Mutating a minibinder against a fimbrial adhesion domain

The target is a fimbrial-type adhesion domain-containing protein from Enterobacterales, and the sequence used may be just one domain of it. The binding site is a patch of beta strands and loops with a helix at one edge, offering exposed hydrophobic side chains alongside backbone groups that can form hydrogen bonds.

Target sequence: MKLNKIMLAAVLSFGALSAAHAAPGGSGTVTFTGSIIDAPCSIAPGSDNQTKDLGQVSKTRLAQNGNTGFSMPVPFDIQLQDCDIATMKTVSVTFTGSPSAHDVTKLGLNGTAGGASIAIVNGSGPVDLGVATQPQTLVNGNNTLNFSAFLVGSGNAATPPVEGTFSSVATFMLDYV

Starting binder, 70 residues: SKYSIFEYEKDGETKYVKVPKSKVESEAGTFSEGILEYVFLFNKKSGESYIFIYDKETKESEEYKIKKVN

Structure prediction before any mutation:
Amino acid sequence: MKLNKIMLAAVLSFGALSAAHAAPGGSGTVTFTGSIIDAPCSIAPGSDNQTKDLGQVSKTRLAQNGNTGFSMPVPFDIQLQDCDIATMKTVSVTFTGSPSAHDVTKLGLNGTAGGASIAIVNGSGPVDLGVATQPQTLVNGNNTLNFSAFLVGSGNAATPPVEGTFSSVATFMLDYV
Amino acid sequence: SKYSIFEYEKDGETKYVKVPKSKVESEAGTFSEGILEYVFLFNKKSGESYIFIYDKETKESEEYKIKKVN
Repeated sequence: MKLNKIMLAAVLSFGALSAAHAAPGGSGTVTFTGSIIDAPCSIAPGSDNQTKDLGQVSKTRLAQNGNTGFSMPVPFDIQLQDCDIATMKTVSVTFTGSPSAHDVTKLGLNGTAGGASIAIVNGSGPVDLGVATQPQTLVNGNNTLNFSAFLVGSGNAATPPVEGTFSSVATFMLDYV
Repeated sequence: SKYSIFEYEKDGETKYVKVPKSKVESEAGTFSEGILEYVFLFNKKSGESYIFIYDKETKESEEYKIKKVN
């Protein structure tokens, strides 16, 4: 019946292992982002978030023919991947964004430039904001939706182009049928 | 035919381009031929038509004022 002090000092675990080894010469992180969607096609990386430079466009070019001139069109596309056309066989695209004060079917300019709009065209012709494109027939696998964008003058002789910088953001929505 | 024929001048030579009738009727549109991407545009104020040609390999663009051949 002696005391049992036992115990227990021997139970002190030094569980601190300070042997962490970072790689010599530096370390960093890689962040991966994306989404999983309920659609018959994937949207290729980069197609869901694009920046297109319309270039430096002379205001004299846009002022031609009573402020109806066009800039050089810049192509852009939406790449669809791994399409399965078992149930849905066509796609249409609707673009939305801030409409131009000169033509509500076109994108307006955000910035110091003015007296112009951004037009979009595809294989069927002009692509108006808020209006779905004509349906494009899909094939299994990869499909490409082709567009071009350009500046166009106001169309009003009293409203000439104003030099400056601009940006505009269009959101696209895909509808499958 | 499914095309309208247009002519333009390049380097002192007359050249021709076929534009699908659907693009002419829509007064605008894109179409492709191999690595070339075409944009047809019609200006209602001037009555003039334009073709823009983009080469996907070189990333160079050309612009021509075009005239319909009767």

Nothing here is measured: the structures are predicted, and each outcome comes from a computed assessment of the interface.

In the starting model, the binder lays its beta sheet across the site. Binder V39, L41, Y50, F52 and Y54 cover target F70, M72, P73, P75 and F150. Binder T30 pairs backbone to backbone with target N122, binder N43 hydrogen bonds to target T68, and binder E63 forms a salt bridge with target R61. All mutations are in the binder, and each mutant is compared with the baseline, meaning the best design up to that point.

1. V39L with F52E is expected to hurt badly. In the baseline, V39 rests against target P73 and F52 covers target M72 and P73. The mutant cannot be placed reliably on the target, so there are no new contacts to inspect. Glutamate puts a charge where an aromatic ring met nonpolar surface, which is a plausible cause, though the larger leucine may contribute too. Neither mutation is kept.

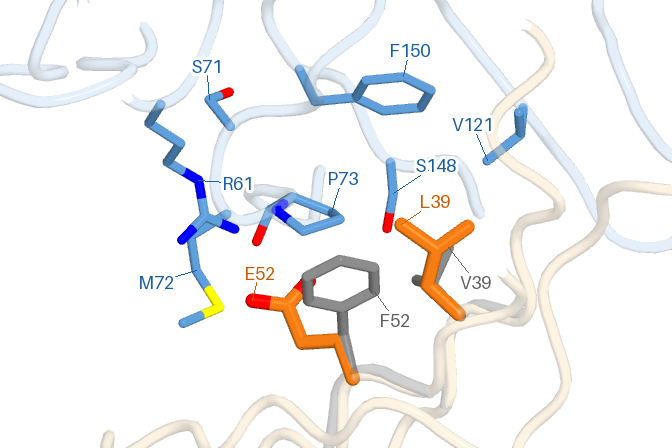
F52E and V39L laid onto the earlier design's pose near target M72, P73 and V121, with old side chains in gray, new ones in orange and target residues in blue. Here and below, any dashes link polar atoms that lie close in one sampled model; the text counts only contacts that most of the models share.

2. S32V with F52Y is favored by the calculation. Position 32, in a strand, has no consistent contact with the target as either serine or valine. Y52 covers target M72 and P73 just as F52 does, keeping the ring and adding a hydroxyl. The contacts don't explain the gain, although valine's general preference for beta strands might steady the binder. Both mutations enter the baseline.

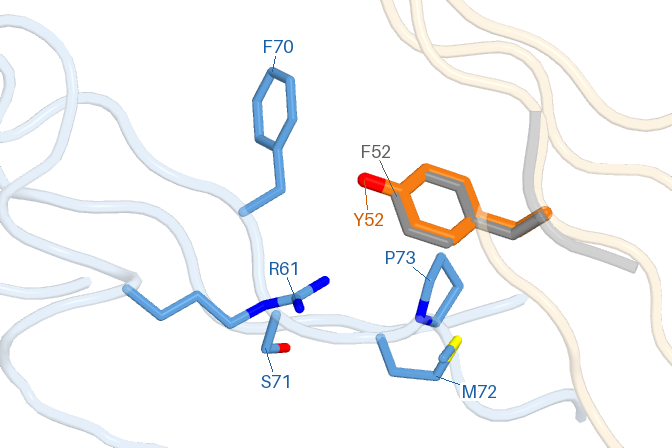
F52Y beside target F70, M72 and P73.

3. E62K with E63D is strongly disfavored. Baseline E62 only grazes target M72, whereas E63 lies against it and forms the salt bridge to target R61. The mutant yields no dependable complex. Aspartate keeps the negative charge but is one methylene shorter, so it may fall short of the arginine. The charge reversal at 62 could also be responsible, and the baseline stays as it is.

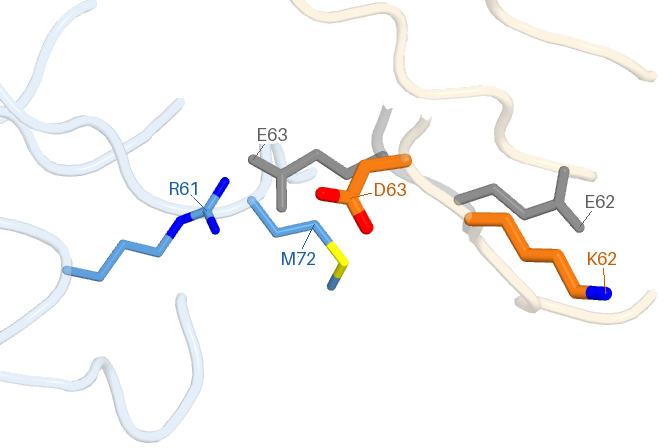
E63D and E62K with target R61 and M72.

4. Combining A28S, E62V and E63D is also expected to do major harm. A28 normally gives target P126 a small nonpolar partner, and serine makes that spot polar. Again the model finds no convincing binding arrangement. E63D is shared with the previous mutant, which adds to the suspicion that glutamate's reach matters, but both mutants also remove E62. All three mutations are dropped.

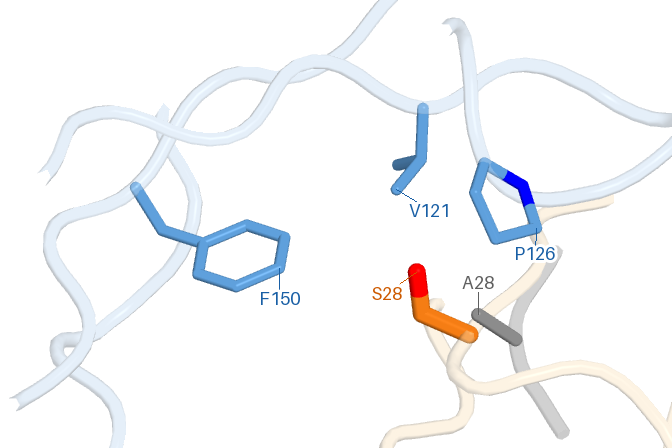
A28S near target V121, P126 and F150.

5. The calculation comes out heavily against E37L, Y50R and Y52S together. In the baseline, E37 skims target P75 and N146, Y50 leans on target F70, and Y52 covers target M72 and P73. The mutant's placement is too uncertain to interpret. Trading two neighboring aromatic rings for a charged chain and a small hydroxyl probably removes much of the cover over this hydrophobic patch. The baseline is unchanged.

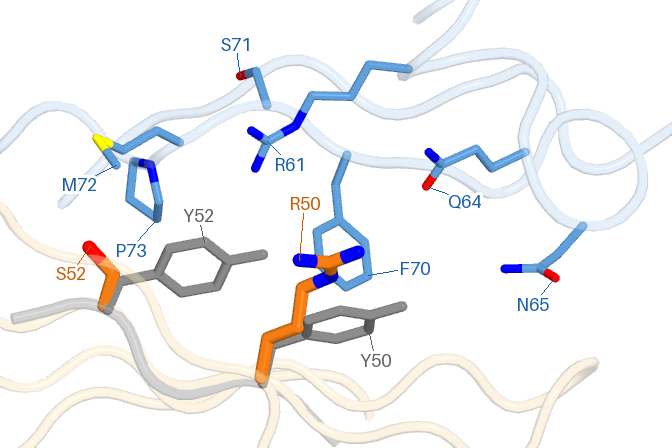
Y52S and Y50R facing target F70, M72 and P73.

6. T30V, E37K and E48A are expected to hurt a great deal. V30 keeps threonine's contacts with target V121 and N122, including the backbone pairing, but loses the additional hydrogen bonds to the backbone of target N122 and G123. K37 engages target P75 and N146 more than glutamate does and hydrogen bonds to the backbone of target F147. Position 48 stays clear of the target. Losing the threonine hydroxyl may be the cost, though it is not tested alone, and the lysine's new contacts do not rescue the mutant. None of these is kept.

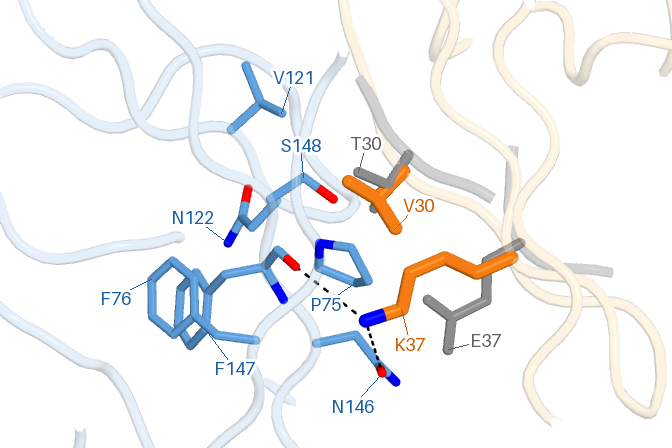
T30V and E37K among target P75, V121, N122, N146 and F147.

7. E37T with V39T is expected to make little difference. T37 settles against target P75, while T39 keeps the contact with target P73 and adds a hydrogen bond to target S148. Binder T30 picks up target F147 and S148 but gives up its extra bonds to the N122 and G123 backbone, and binder Y50 leaves target F70. These gains and losses may cancel. Threonine has nearly the shape of valine, which could be why it is tolerated at 39. The baseline stands.

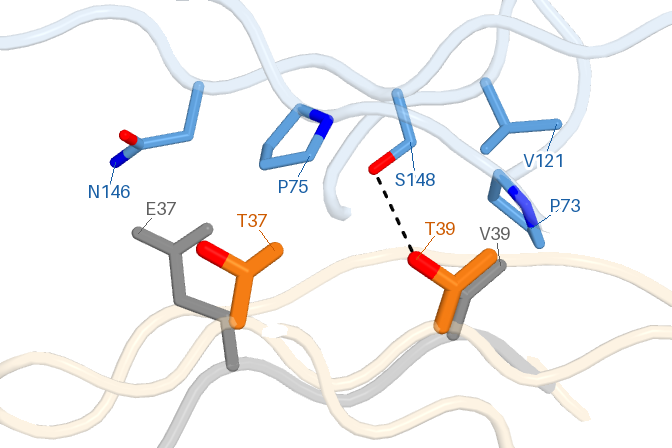
V39T and E37T next to target P73, P75 and S148.

8. L41H, E48K and Y52A make a mutant that the calculation strongly disfavors. Baseline L41 sits against target F70 and F150, Y52 covers target M72 and P73, and E48 has no regular partner. No trustworthy complex emerges. A polar histidine by two phenylalanines and a methyl group in place of a ring would both be expected to weaken hydrophobic contact, so either could account for it. The mutant is discarded.

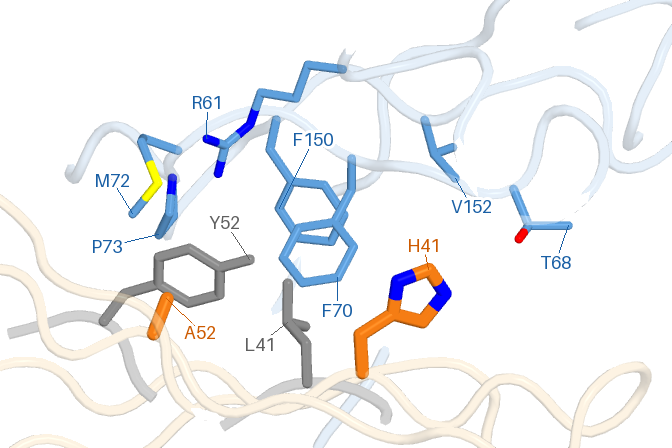
L41H and Y52A with target F70, M72, P73 and F150.

9. S26L with V39L is expected to hurt substantially. S26 only brushes the target loop from S124 to P126, while L26 makes firmer contact with S124. L39 keeps target P73 and extends to V121 and F150, but binder Y50 loses target F70. Both mutated residues touch more of the target and the result is still worse. One reading is that leucine at 39, also present in the first mutant, props the sheet away from its preferred fit. Neither mutation is carried forward.

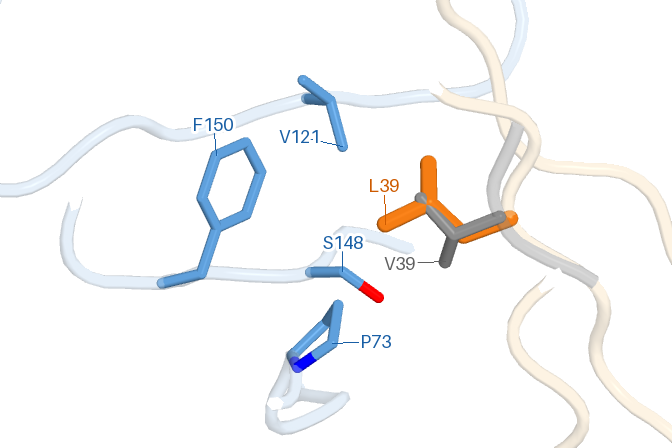
V39L beside target P73, V121 and F150.

10. T30I with L41A is disfavored by a wide margin. T30 ordinarily contacts target V121 and hydrogen bonds along N122 and G123, while L41 meets target F70 and F150. The prediction cannot settle on a position for the mutant. Isoleucine lacks the hydroxyl, as valine does, and alanine probably leaves a gap by the two rings. The effects cannot be separated, and both original residues stay.

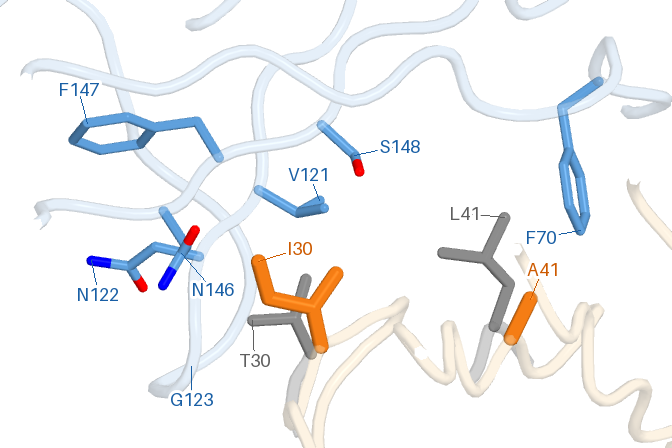
T30I and L41A near target F70, V121, N122 and G123.

11. Y52D with Y54H is expected to be very damaging. The baseline tyrosines cover target M72, P73 and P75, and without them the modelled binding arrangement becomes unreliable. Aspartate at 52 poses the same likely problem as glutamate, a carboxylate against nonpolar surface, and histidine gives P75 a smaller, more polar ring. The baseline keeps both tyrosines.

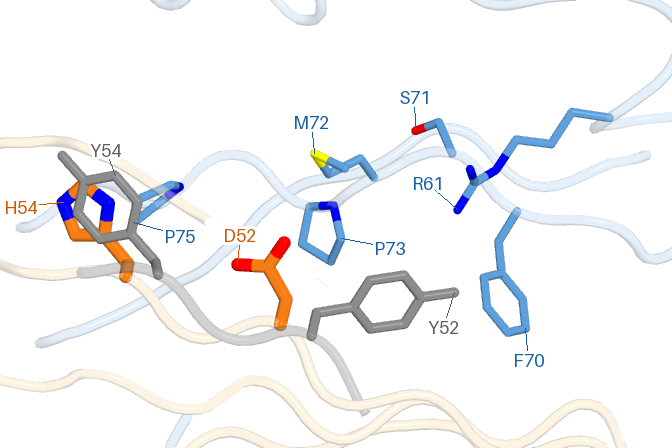
Y52D and Y54H opposite target M72, P73 and P75.

12. K23Q with Y52F is expected to help. Q23, in the binder's helix, touches target G123 and hydrogen bonds to its backbone just as lysine does, but without the charge. F52 retains target M72 and P73. Elsewhere, binder T30 gains target F147 and binder E37 closes on target P75, while T30's extra backbone hydrogen bonds and the contact of binder Y50 with target F70 disappear. Those lost interactions therefore seem dispensable, which tempers the explanations offered for mutants 6 and 9. This becomes the baseline.

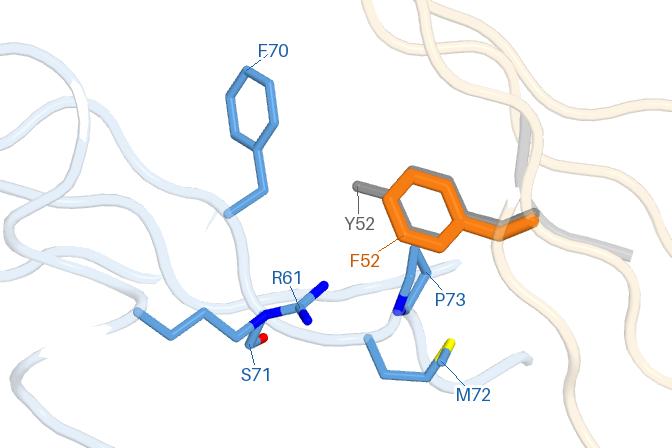
Y52F against target F70, M72 and P73.

13. The calculation favors S26E with F52Y. In the current baseline, S26 hydrogen bonds to the backbone of target S124, whereas E26 makes only glancing contact with that loop. Y52 covers the same M72 and P73 surface as phenylalanine, and binder E63 regains contact with target M72. The contacts offer no clear reason for the gain. Swaps in both directions at 52 have now appeared in improved mutants, so either ring seems acceptable and the accompanying mutations may matter more. Both changes are adopted.

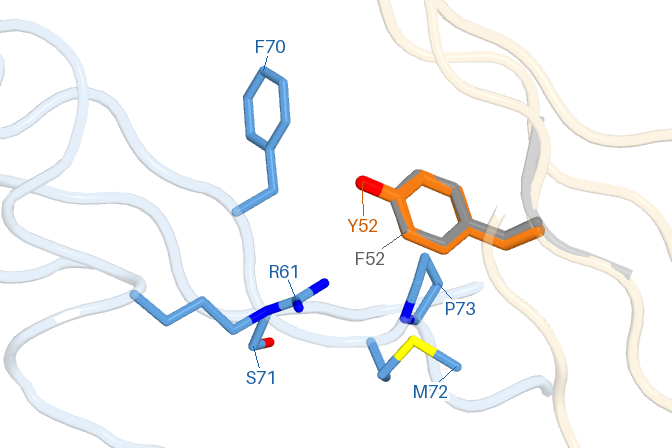
F52Y alongside target R61, M72 and P73.

14. K15Q, Q23I and E37T together are expected to help. Position 15 has no stable target contact before or after. I23 gives up the hydrogen bond to target G123 but stays against it, and glycine's exposed backbone can be a reasonable surface for a nonpolar side chain. T37 holds the contact with target P75 using a shorter, uncharged side chain that suits a strand. Binder E26 now lies against target G125, and binder T30 hydrogen bonds to target S148. No single mutation can take the credit, and all three join the baseline.

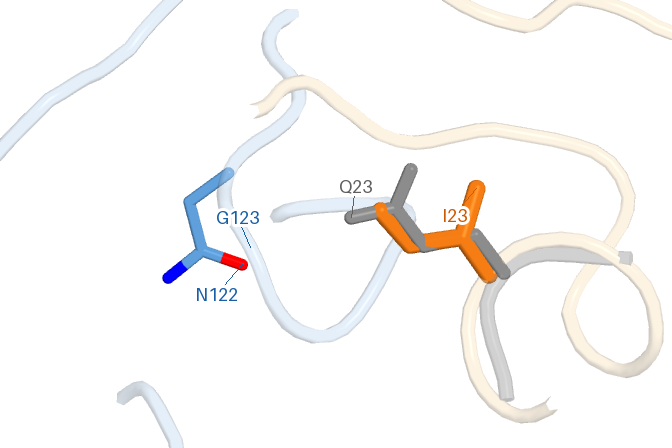
Q23I next to target N122 and G123.

15. E26K with V39I is sharply disfavored. K26 trades contact with target G125 for P126 and a hydrogen bond to the backbone of S124. I39 keeps target P73 and adds S148. Around them the interface shifts: binder I23 slides from target G123 to S124, binder A28 and F31 gain target V121 and G123 respectively, and binder K45 loses target N65. Extra bulk at 39 may again disturb the fit, but every enlargement there comes with another mutation, here a charge reversal. The baseline is retained.

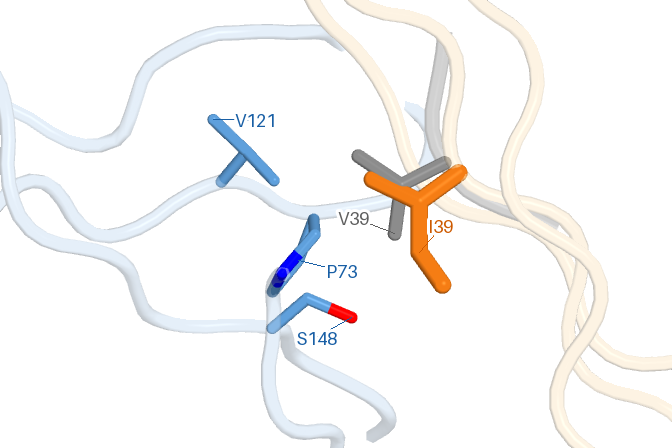
V39I near target P73, V121 and S148.

16. F42D with N43D is expected to hurt severely. Position 42 is at the fringe of target F70 with either side chain. D43 still contacts F70 and hydrogen bonds to the side chain of target T68, but it loses the bond to T68's backbone and gains one to target N65. Unlike asparagine, aspartate cannot normally donate a side-chain hydrogen bond, which may explain the switch. Replacing a strand phenylalanine with a charge could also destabilize the binder itself. Both mutations are rejected.

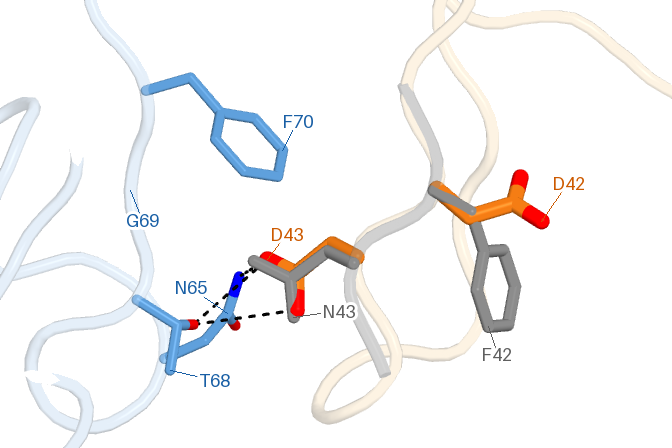
N43D and F42D with target N65, T68 and F70.

17. T37D with Y52H is strongly disfavored by the calculation. D37 still meets target P75 and H52 still meets target M72 and P73, while binder T30 loses its hydrogen bond to target S148. The contacts change little for so large a drop. The likely issue is chemistry, since a carboxylate and a smaller, more polar ring now face nonpolar residues. The baseline does not change.

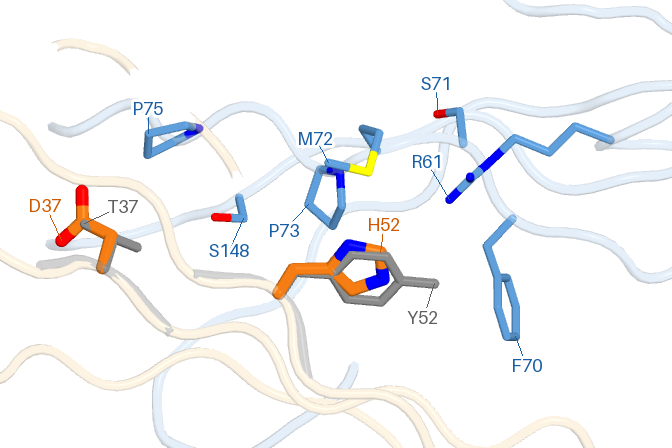
Y52H and T37D by target M72, P73 and P75.

The best design overall is mutant 14, which differs from the start by K15Q, K23I, S26E, S32V, E37T and F52Y. The calculation favors it by a large margin over the starting binder and models its interface with confidence.

Final binder: SKYSIFEYEKDGETQYVKVPKSIVEEEAGTFVEGILTYVFLFNKKSGESYIYIYDKETKESEEYKIKKVN

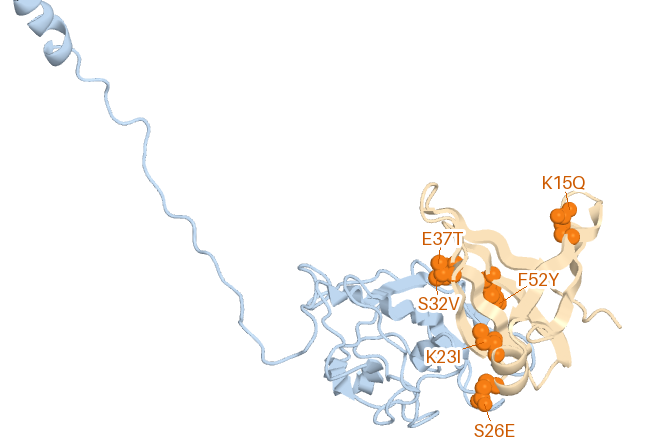
The whole final complex, with the target in pale blue, the binder in pale orange and the side chains that differ from the start as orange spheres.

What the predictions favor against this target is a binder sheet with well-fitted hydrophobic cover in the middle and specific polar contacts at the edges. The middle calls for phenylalanine or tyrosine at binder 52 over target M72 and P73, tyrosine at 54 over target P75, leucine at 41 against target F70 and F150, and a valine-sized residue at 39 against target P73. At the edges, the favored designs keep binder T30 paired with the target strand at N122, N43 bonded to target T68, and E63 reaching target R61. The best also has small side chains at binder 28, 32 and 37 against target P126, N146 and P75, with I23 and E26 along the target's glycine-containing loop.

The changes to avoid, according to these predictions, are small or charged residues or histidine at 52, added bulk at 39, smaller or polar residues at 41, loss of the hydroxyl at 30, and aspartate at 43 or 63. Because every mutant carries several mutations, these preferences are inferred from combinations, and the best supported is the one for phenylalanine or tyrosine at 52.